A binder for this site on a PadR family transcriptional regulator from Actinomycetes has a mixed surface to match. Aromatic rings and aliphatic side chains lie among arginines and acidic groups, spread over helices and a pair of strands. The problem is to cover the nonpolar parts while giving nearby charges either a partner or access to water.

Target sequence: MTELRRGVLGPCVLALLDERPRFGLELVRDLAAAGGLLTSDGTVYPLLNRLRDAGLVTSEWQDQAGERARRYYFITGEGREQLKAFRAEWTDFAAIIQSVLFPSSATPQADNSKKSGASDSPARDAHGEGAAHERHGA

Starting design, a 65-residue minibinder: MTLKEEFEAFKDDFLQNPNISEDVRILFLDIFEEMEEGFEEGPPESSLRADFEEIKAEYEIRMGQ

Here is the predicted structure of the unmutated complex.
């Protein structure tokens, strides 16, 4: 269990920073609140340093006018690429693990309708077909 | 007492406290190093003081409850 947590903490930090920049104690608090991800709070800052050394995050004192600056951590473009790769692999990994851990039958095999479904979604996400929108009263 | 002197006194008291768990000790040593970088080329003193107050608040949470 410790090894698995160690393997996922980096991606979890990247995911929190992809949502928004955070300062170091904020990351410690948010990872602790996620319940069970940290076996030791002392692992967060060494991890941040390794992510920064690898170019996946940066840190800087963020100035605020008349307020205080704090050292915030920011995900980089390479950090986003690593996070995206991890998310894709995690989906596969989790499905494989699920099927091995819970081999009851549901249906782990291929479907019977062998249709090559054509292309990927032809969805056109051209701007949302936005219907004009008007406000409603509360 | 300057803010840096207050911080050093807090750090010294922390290092001498035998009741601090190893996890808390490791975390706060890293927090202290980050704070020390701030004193070198960091922001205005008011920002450093706000960070220091938050560090002290976090310490109290971990030691008291």
């Amino acid at each position: 269990m410790t090894e698995l947590r160690r393997g996922v903490l980096g991606p979890c930090v990247l995911a929190l920073l992809d949502e928004r920049p955070r300062f170091g104690l904020e990351l410690v608090r948010d990872l602790a609140a996620a319940g069970g991800l940290l076996t030791s709070d002392g692992t967060v800052y060494p991890l941040l340093n390794r992510l920064r050394d690898a170019g996946l995050v940066t840190s800087e004192w963020q100035d605020q006018a008349g307020e205080r600056a704090r050292r915030y951590y920011f995900i980089t473009g390479e950090g986003r690429e690593q996070l995206k790769a991890f998310r894709a692999e995690w989906t596969d990994f989790a499905a494989i693990i699920q099927s091995v851990l819970f081999p009851s039958s549901a249906t782990p095999q291929a479907d019977n309708s062998k249709k090559s479904g054509a292309s990927d979604s032809p969805a056109r996400d051209a701007h949302g077909e936005g219907a004009a929108h008007e406000r409603h009263g509360a | 007492m300057t803010l840096k002197e207050e911080f050093e006194a807090f750090k010294d008291d922390f290092l001498q406290n035998p009741n601090i768990s190893e996890d808390v000790r490791i975390l706060f040593l890293d927090i202290f190093e980050e704070m020390e970088e701030g004193f070198e080329e960091g922001p205005p003193e008011s920002s450093l003081r706000a960070d220091f107050e938050e560090i002290k608040a976090e310490y109290e949470i971990r030691m008291g409850q």

At the start, binder helix 2 runs from target S40 past Y45 to R71. The following loop meets target W61, and helix 3 returns past target R68, R70 and R29 to D41. All structures and binding effects here are model predictions, and experiments might show otherwise. Each variant is compared with the working design, the best one so far, and every swap is in the binder.

## Variant 1: S46Y

If S46Y goes into the binder, is the complex more or less stable?

Prediction: Less stable. Binder S46, early in helix 3, has no lasting contact with the target, and with tyrosine there the binder cannot be placed reliably. The contacts do not explain the loss. The starting design stays.

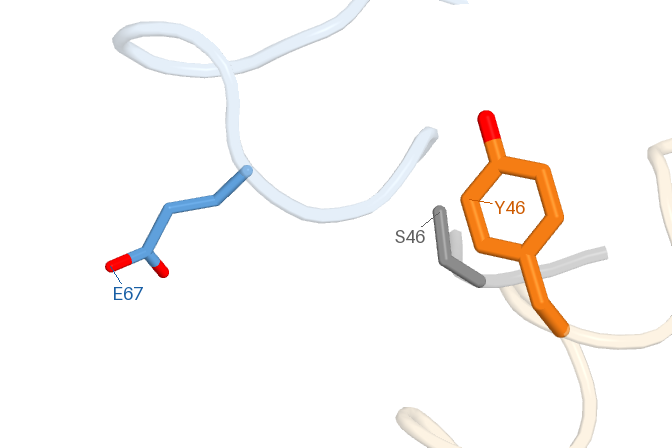
S46Y near target E67, with the old side chain gray, the new one orange and the target's residues blue. In every panel, a dashed line is a polar contact in that particular model; the text goes by what most predictions agree on, which may be fewer bonds.

## Variant 2: E41K/P43I/S47L

What happens to binding when the binder carries E41K/P43I/S47L?

Prediction: Binding probably improves greatly. At the end of binder helix 2, E41 has no regular partner, whereas K41 lies against target W61. In the binder's loop, I43 keeps proline's contact with that ring but not with target A69. In helix 3, binder S47 hydrogen-bonds to the backbone of target E67 and A69; leucine instead rests along target G66 to A69, with a backbone-to-backbone hydrogen bond to A69. Binder D51 also gains a salt bridge to target R68.

More hydrocarbon against the strands, including lysine's long stem, plausibly accounts for the gain, though no single swap can be credited. All three enter the working design.

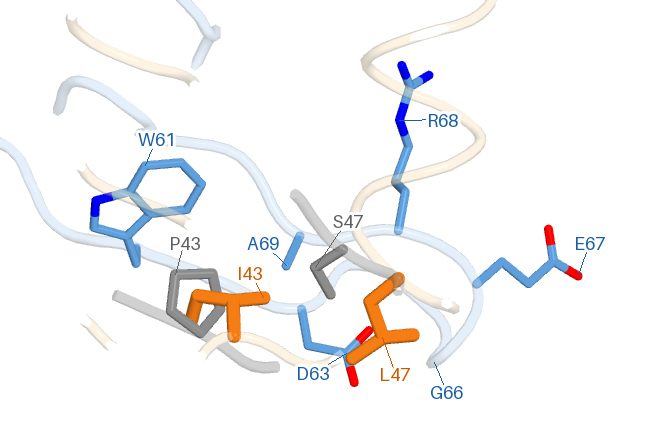
S47L and P43I beside target W61, D63 and G66 to A69.

## Variant 3: Q16N

Is Q16N a swap I would regret ordering?

Prediction: Probably, as binding gets much worse. Binder Q16 sits in helix 1 without a steady target partner. Asparagine keeps the amide and is only a methylene shorter, yet the modelled complex becomes uncertain. Its weaker preference for helices may matter, but the contacts offer no explanation. Q16 stays.

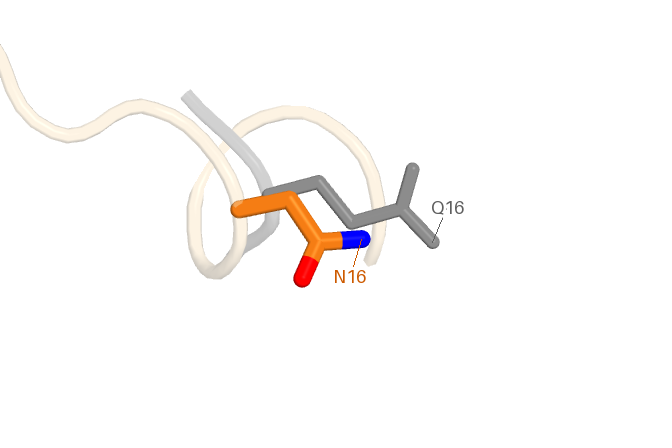
Q16N, with no target residue near enough to be drawn.

## Variant 4: D23H/G38Q/E58V

Would D23H/G38Q/E58V be worth keeping for binding?

Prediction: No, binding is expected to decline sharply. In helix 2, binder D23 hydrogen-bonds to target S40 and the backbone of D41 and G42, despite the like charge of D41, and binder G38 grazes target W61. In helix 3, binder E58 touches target L25 and pairs with R29.

No dependable arrangement emerges for the variant. Histidine may fit the hydrogen-bonding site poorly, glutamine may crowd the ring, and valine cannot form a salt bridge, but their effects cannot be separated. None is kept.

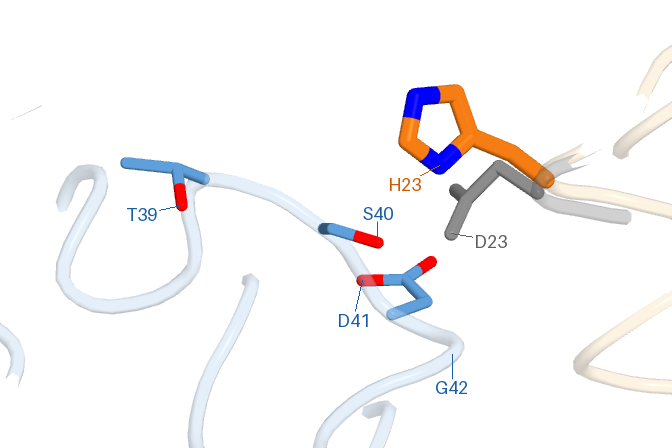
D23H laid onto the earlier design's pose, beside target T39, S40, D41 and G42.

## Variant 5: A50L

Does A50L make the complex more or less stable?

Prediction: Much less stable. Binder A50, in helix 3, only brushes target E67 and R68, and leucine leaves the binder without a convincing placement. Its branched, nonpolar end may be awkward beside these charged residues, which need not rule out every longer side chain. Alanine stays.

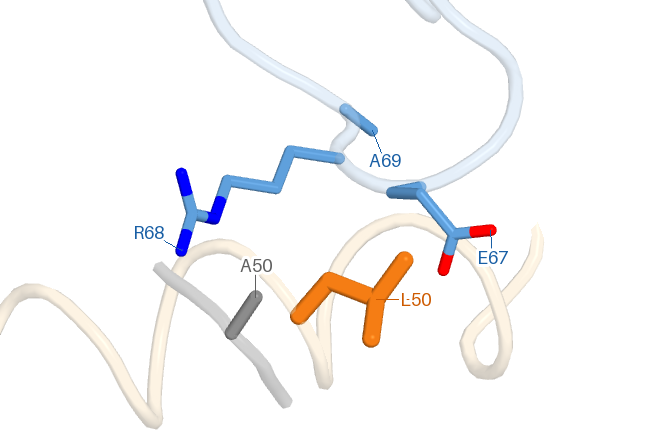
A50L next to target E67, R68 and A69.

## Variant 6: D23E/L27R/D51E

How does binding respond to D23E/L27R/D51E?

Prediction: It probably deteriorates severely. Binder L27, in helix 2, nestles against target V28 and Y45. Binder D23 bonds around target S40, and binder D51 pairs with target R68 and R70. The variant's contacts cannot be read with confidence. Arginine brings charge to a nonpolar contact, and the longer glutamates may overshoot their partners; any of these could be responsible. The working design is unchanged.

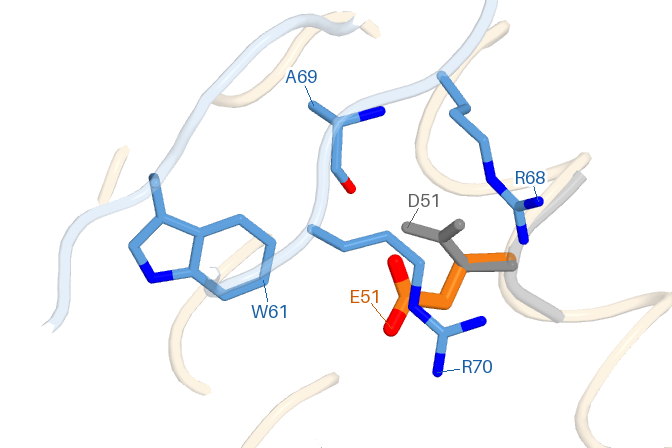
D51E laid onto the earlier design's pose, with target W61, R68, A69 and R70.

## Variant 7: D30N

As far as binding goes, would I regret ordering D30N?

Prediction: No, modelled binding improves greatly. Binder position 30, in helix 2, leans on target Y45 as either aspartate or asparagine. Elsewhere, binder E54 gains contact with target L25, while binder L27 loses target V28.

The swap removes a charge with little change of shape. A reasonable inference is that a neutral amide costs less than a carboxylate to draw out of water and set against an aromatic ring. D30N is carried forward.

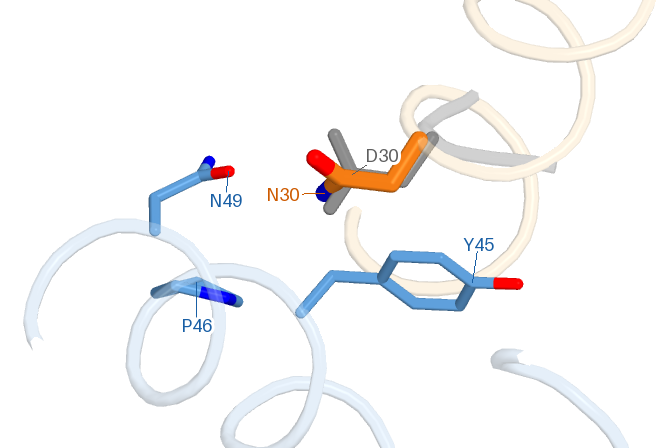
D30N beside target Y45, P46 and N49.

## Variant 8: R62P

If R62P were adopted, would it earn its place?

Prediction: No, computed binding falls steeply. Binder R62, late in helix 3, forms a salt bridge with target D41. Proline has neither the charge for that pairing nor the backbone NH that continues a helix, and either lack could explain why no clear binding mode is found. R62 stays.

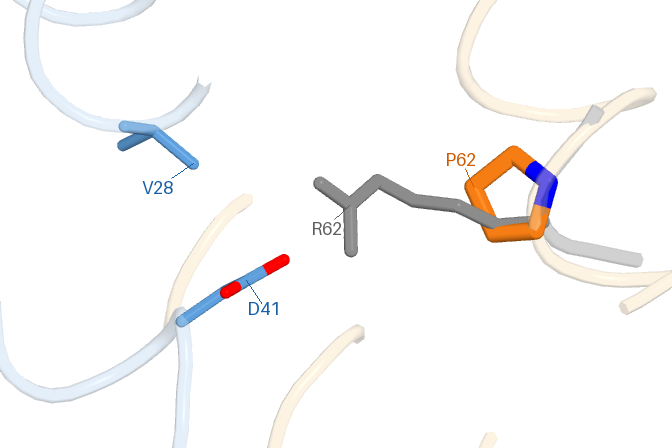
R62P laid onto the earlier design's pose, near target V28 and D41.

## Variant 9: L47M/D51K/E54R

With L47M/D51K/E54R, is the complex more or less stable?

Prediction: Far less stable. All three positions lie in binder helix 3. L47 covers target G66 to R68, binder D51 pairs with target R68 and R70, and binder E54 pairs with those arginines and target R29. The variant has no trustworthy placement. Repulsion between the new positive charges and the arginines is a likely cause, although methionine's share is unknown. The swaps are dropped.

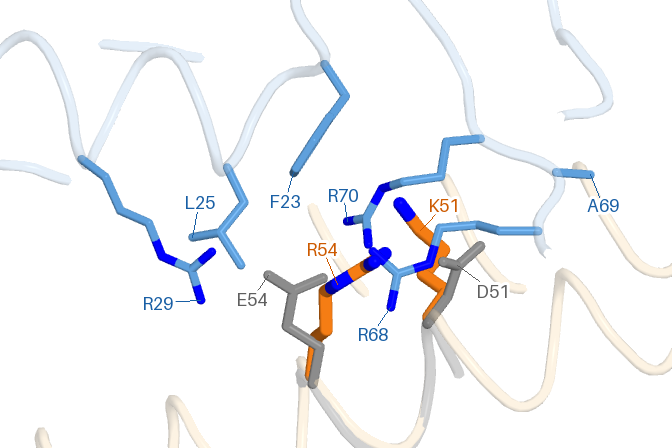
E54R and D51K laid onto the earlier design's pose, with target residues including R29, R68 and R70.

## Variant 10: I43V/E54K/R62E

What becomes of binding with I43V/E54K/R62E?

Prediction: It probably weakens greatly. Valine trims the binder loop residue that touches target W61. The other swaps reverse charges, putting lysine where the binder faces the target's arginines and glutamate where it faces target D41. The new contacts are uncertain, but turning salt bridges into like-charge encounters could well explain the result. No swap is isolated, and none is kept.

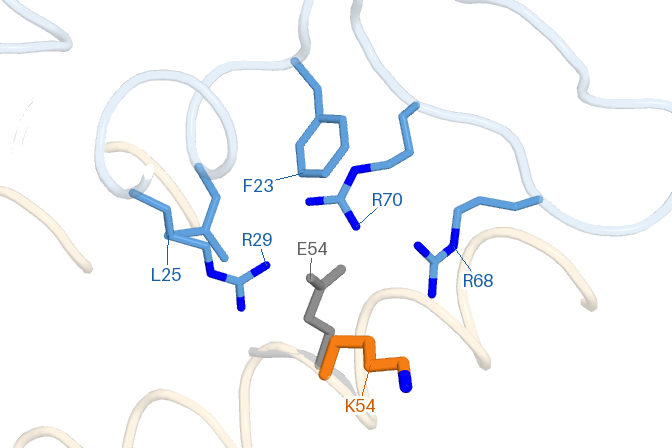
E54K laid onto the earlier design's pose, among target F23, L25, R29, R68 and R70.

## Variant 11: N30G/A50K/G64A

Would I be sorry to have ordered N30G/A50K/G64A?

Prediction: Not really, as expected binding is about unchanged. Glycine at binder position 30 gives up most of the contact with target Y45. Binder K50 keeps alanine's packing and backbone hydrogen bond with target R68 and adds a salt bridge to target E67. Binder position 64 has no regular partner either way, and binder L27 picks up contact with target D41.

A loss at the ring may offset the new ion pair, or each effect may be small. The working design stays as it is.

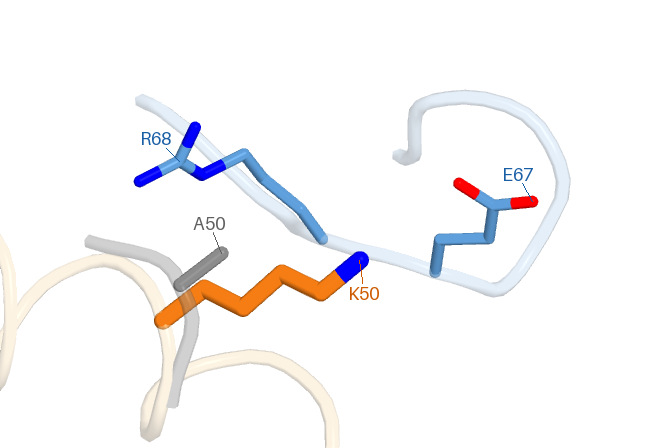
A50K with target E67 and R68.

## Variant 12: L47Y

Is L47Y worth keeping for binding purposes?

Prediction: No, modelled binding declines heavily. Binder L47 lies along target G66, E67 and R68 and bonds through its backbone to A69. Tyrosine merely touches A69. Binder A50 and D51 lose their hydrogen bond and salt bridge to target R68, and binder E34 loses its hydrogen bond to target Y45. The large, rigid ring seems to unseat the binder from the strand. Leucine stays.

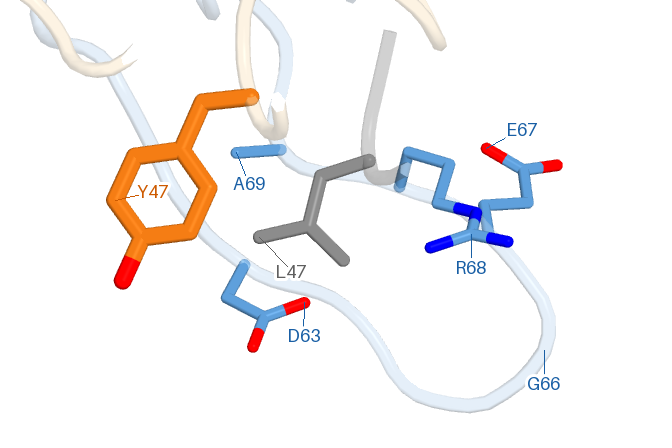
L47Y beside target D63 and G66 to A69.

## Variant 13: N30Q

If N30Q goes in, does the complex gain or lose stability?

Prediction: It loses stability. Binder Q30 rests on target Y45 just as N30 does, so the contacts do not account for the difference. Both are neutral amides, but the longer glutamine may give up more freedom to make the same contact. Asparagine stays.

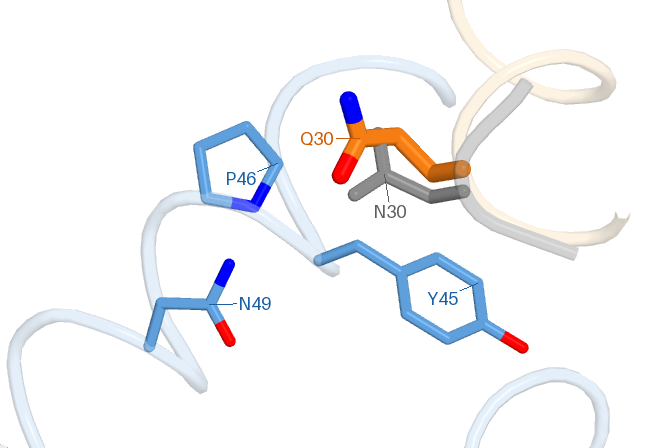
N30Q beside target Y45, P46 and N49.

## Variant 14: E34Q

What happens to binding when the binder carries E34Q?

Prediction: It probably deteriorates sharply. Binder E34, in helix 2, hydrogen-bonds to target Y45 and Y73 and forms a salt bridge with R71. Glutamine has nearly the same shape, yet gives no well-defined complex. This suggests that the charge matters here, where the side chain has an arginine partner that binder D30 lacks in the starting design. E34 stays.

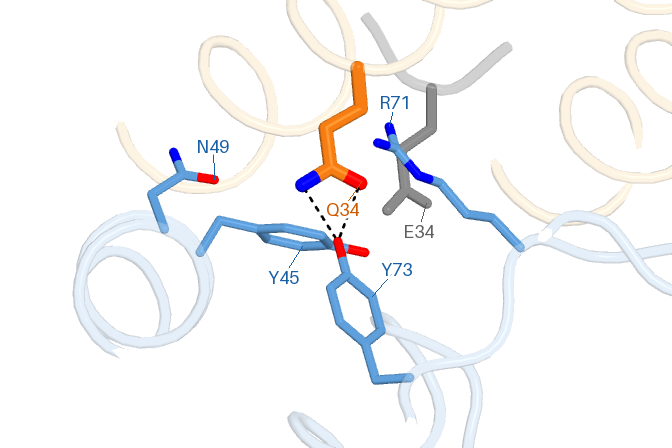
E34Q among target Y45, N49, R71 and Y73.

## Variant 15: E34Y

Is E34Y an order I would regret?

Prediction: Probably, as binding gets far worse. Binder Y34 trades glutamate's partners for packing against target F23, L25, Y45 and R68 and a hydrogen bond to R68. The binder shifts: its I26 reaches target L38 and its N30 reaches target V28 and T43, while its D23 lets go of target S40 and the D41 backbone. The new contacts apparently cannot make up for losing the carboxylate and the original alignment. The swap is dropped.

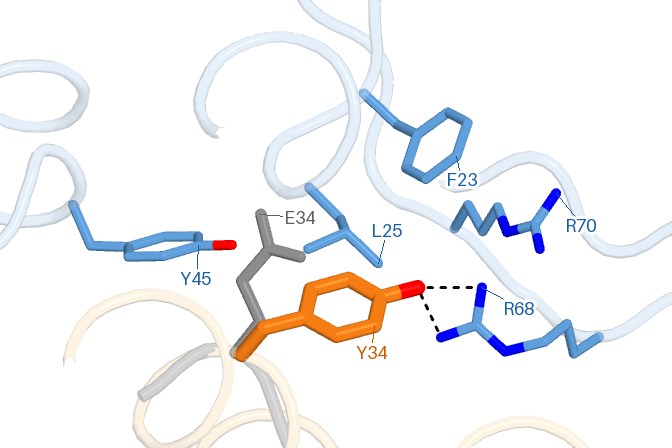
E34Y with the old binder laid onto the new pose, near target F23, L25, Y45, R68 and R70.

## Variant 16: G38A/D51N/G64A

Would G38A/D51N/G64A be worth adopting?

Prediction: Yes, binding is expected to improve. Binder A38 settles against target W61, which glycine only grazes. Binder N51 exchanges aspartate's salt bridges for hydrogen bonds to target R68 and the A69 backbone. Binder A64, at the end of helix 3, makes no lasting contact. Binder E34 gains contact with target W61 but loses its hydrogen bond to target Y45, and binder L48 leaves W61.

Closer packing, the amide's bonding and alanine's preference for helices could each contribute. All three swaps join the working design.

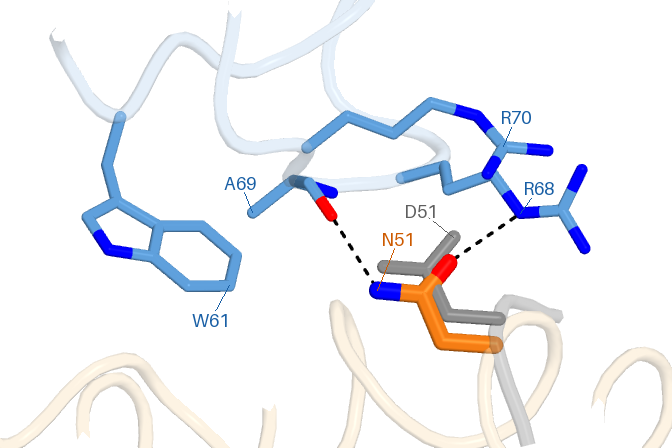
D51N with target W61, R68, A69 and R70.

## Variant 17: D12E/I43P/L47S

Is the complex more or less stable with D12E/I43P/L47S?

Prediction: Less stable. Binder position 12, in helix 1, has no steady partner before or after. The other swaps restore starting residues: binder P43 touches target W61 and A69, and binder S47 keeps the backbone bond to A69 but no longer covers target G66 and E67. Binder E37 and K41 lose hold of target W61, and binder A50 loses its hydrogen bond to target R68. This supports a joint role for I43 and L47 without separating them. The swaps are not kept.

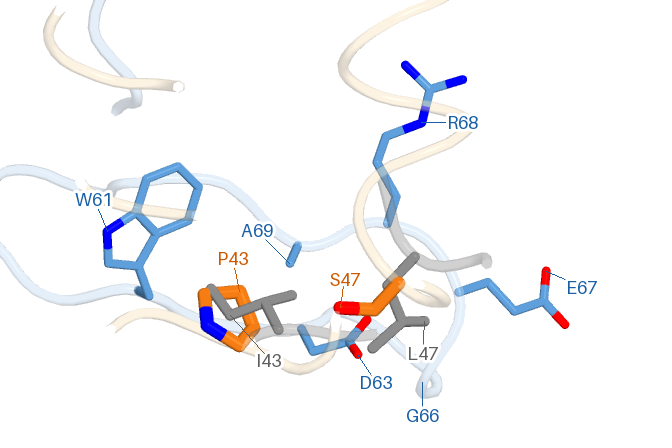
L47S and I43P beside target W61, D63 and G66 to A69.

## The resulting design

The best design overall is variant 16, which carries D30N/G38A/E41K/P43I/S47L/D51N/G64A. It is predicted to bind far better than the start, with a confidently modelled interface.

Final sequence: MTLKEEFEAFKDDFLQNPNISEDVRILFLNIFEEMEEAFEKGIPESLLRANFEEIKAEYEIRMAQ

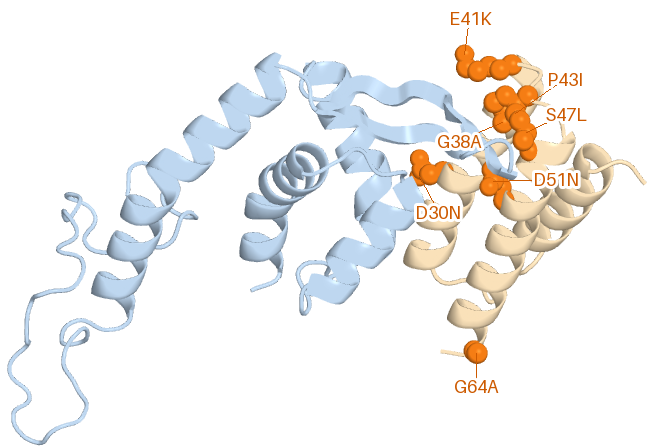
The whole final complex, with the target pale blue, the binder pale orange and side chains that differ from the start as orange spheres.

## What this target wants

The predictions favor uncharged side chains against target Y45: binder L27, I31 and especially N30, where asparagine outperforms both aspartate and glutamine. Around target W61 and the neighboring strand, they favor hydrocarbon from binder A38, K41, I43 and L47, with hydrogen bonds from N51 and the backbones of L47 and A50. The gains in this region come from grouped swaps, so individual credit is uncertain.

They also favor matched charges: binder E34 and E37 near target R71, binder E54 and E58 toward the arginine patch of target R29, R68 and R70, and binder R62 opposite target D41. Binder D23 supplies a short hydrogen-bond acceptor at target S40 to G42.

On this computed evidence, avoid reversing the interface charges of binder helix 3, replacing the acid at 34, or placing tyrosine at 47, leucine at 50 or proline at 62. Even binder positions without steady contacts, such as 16 and 46, need care, since swaps there also lower predicted binding.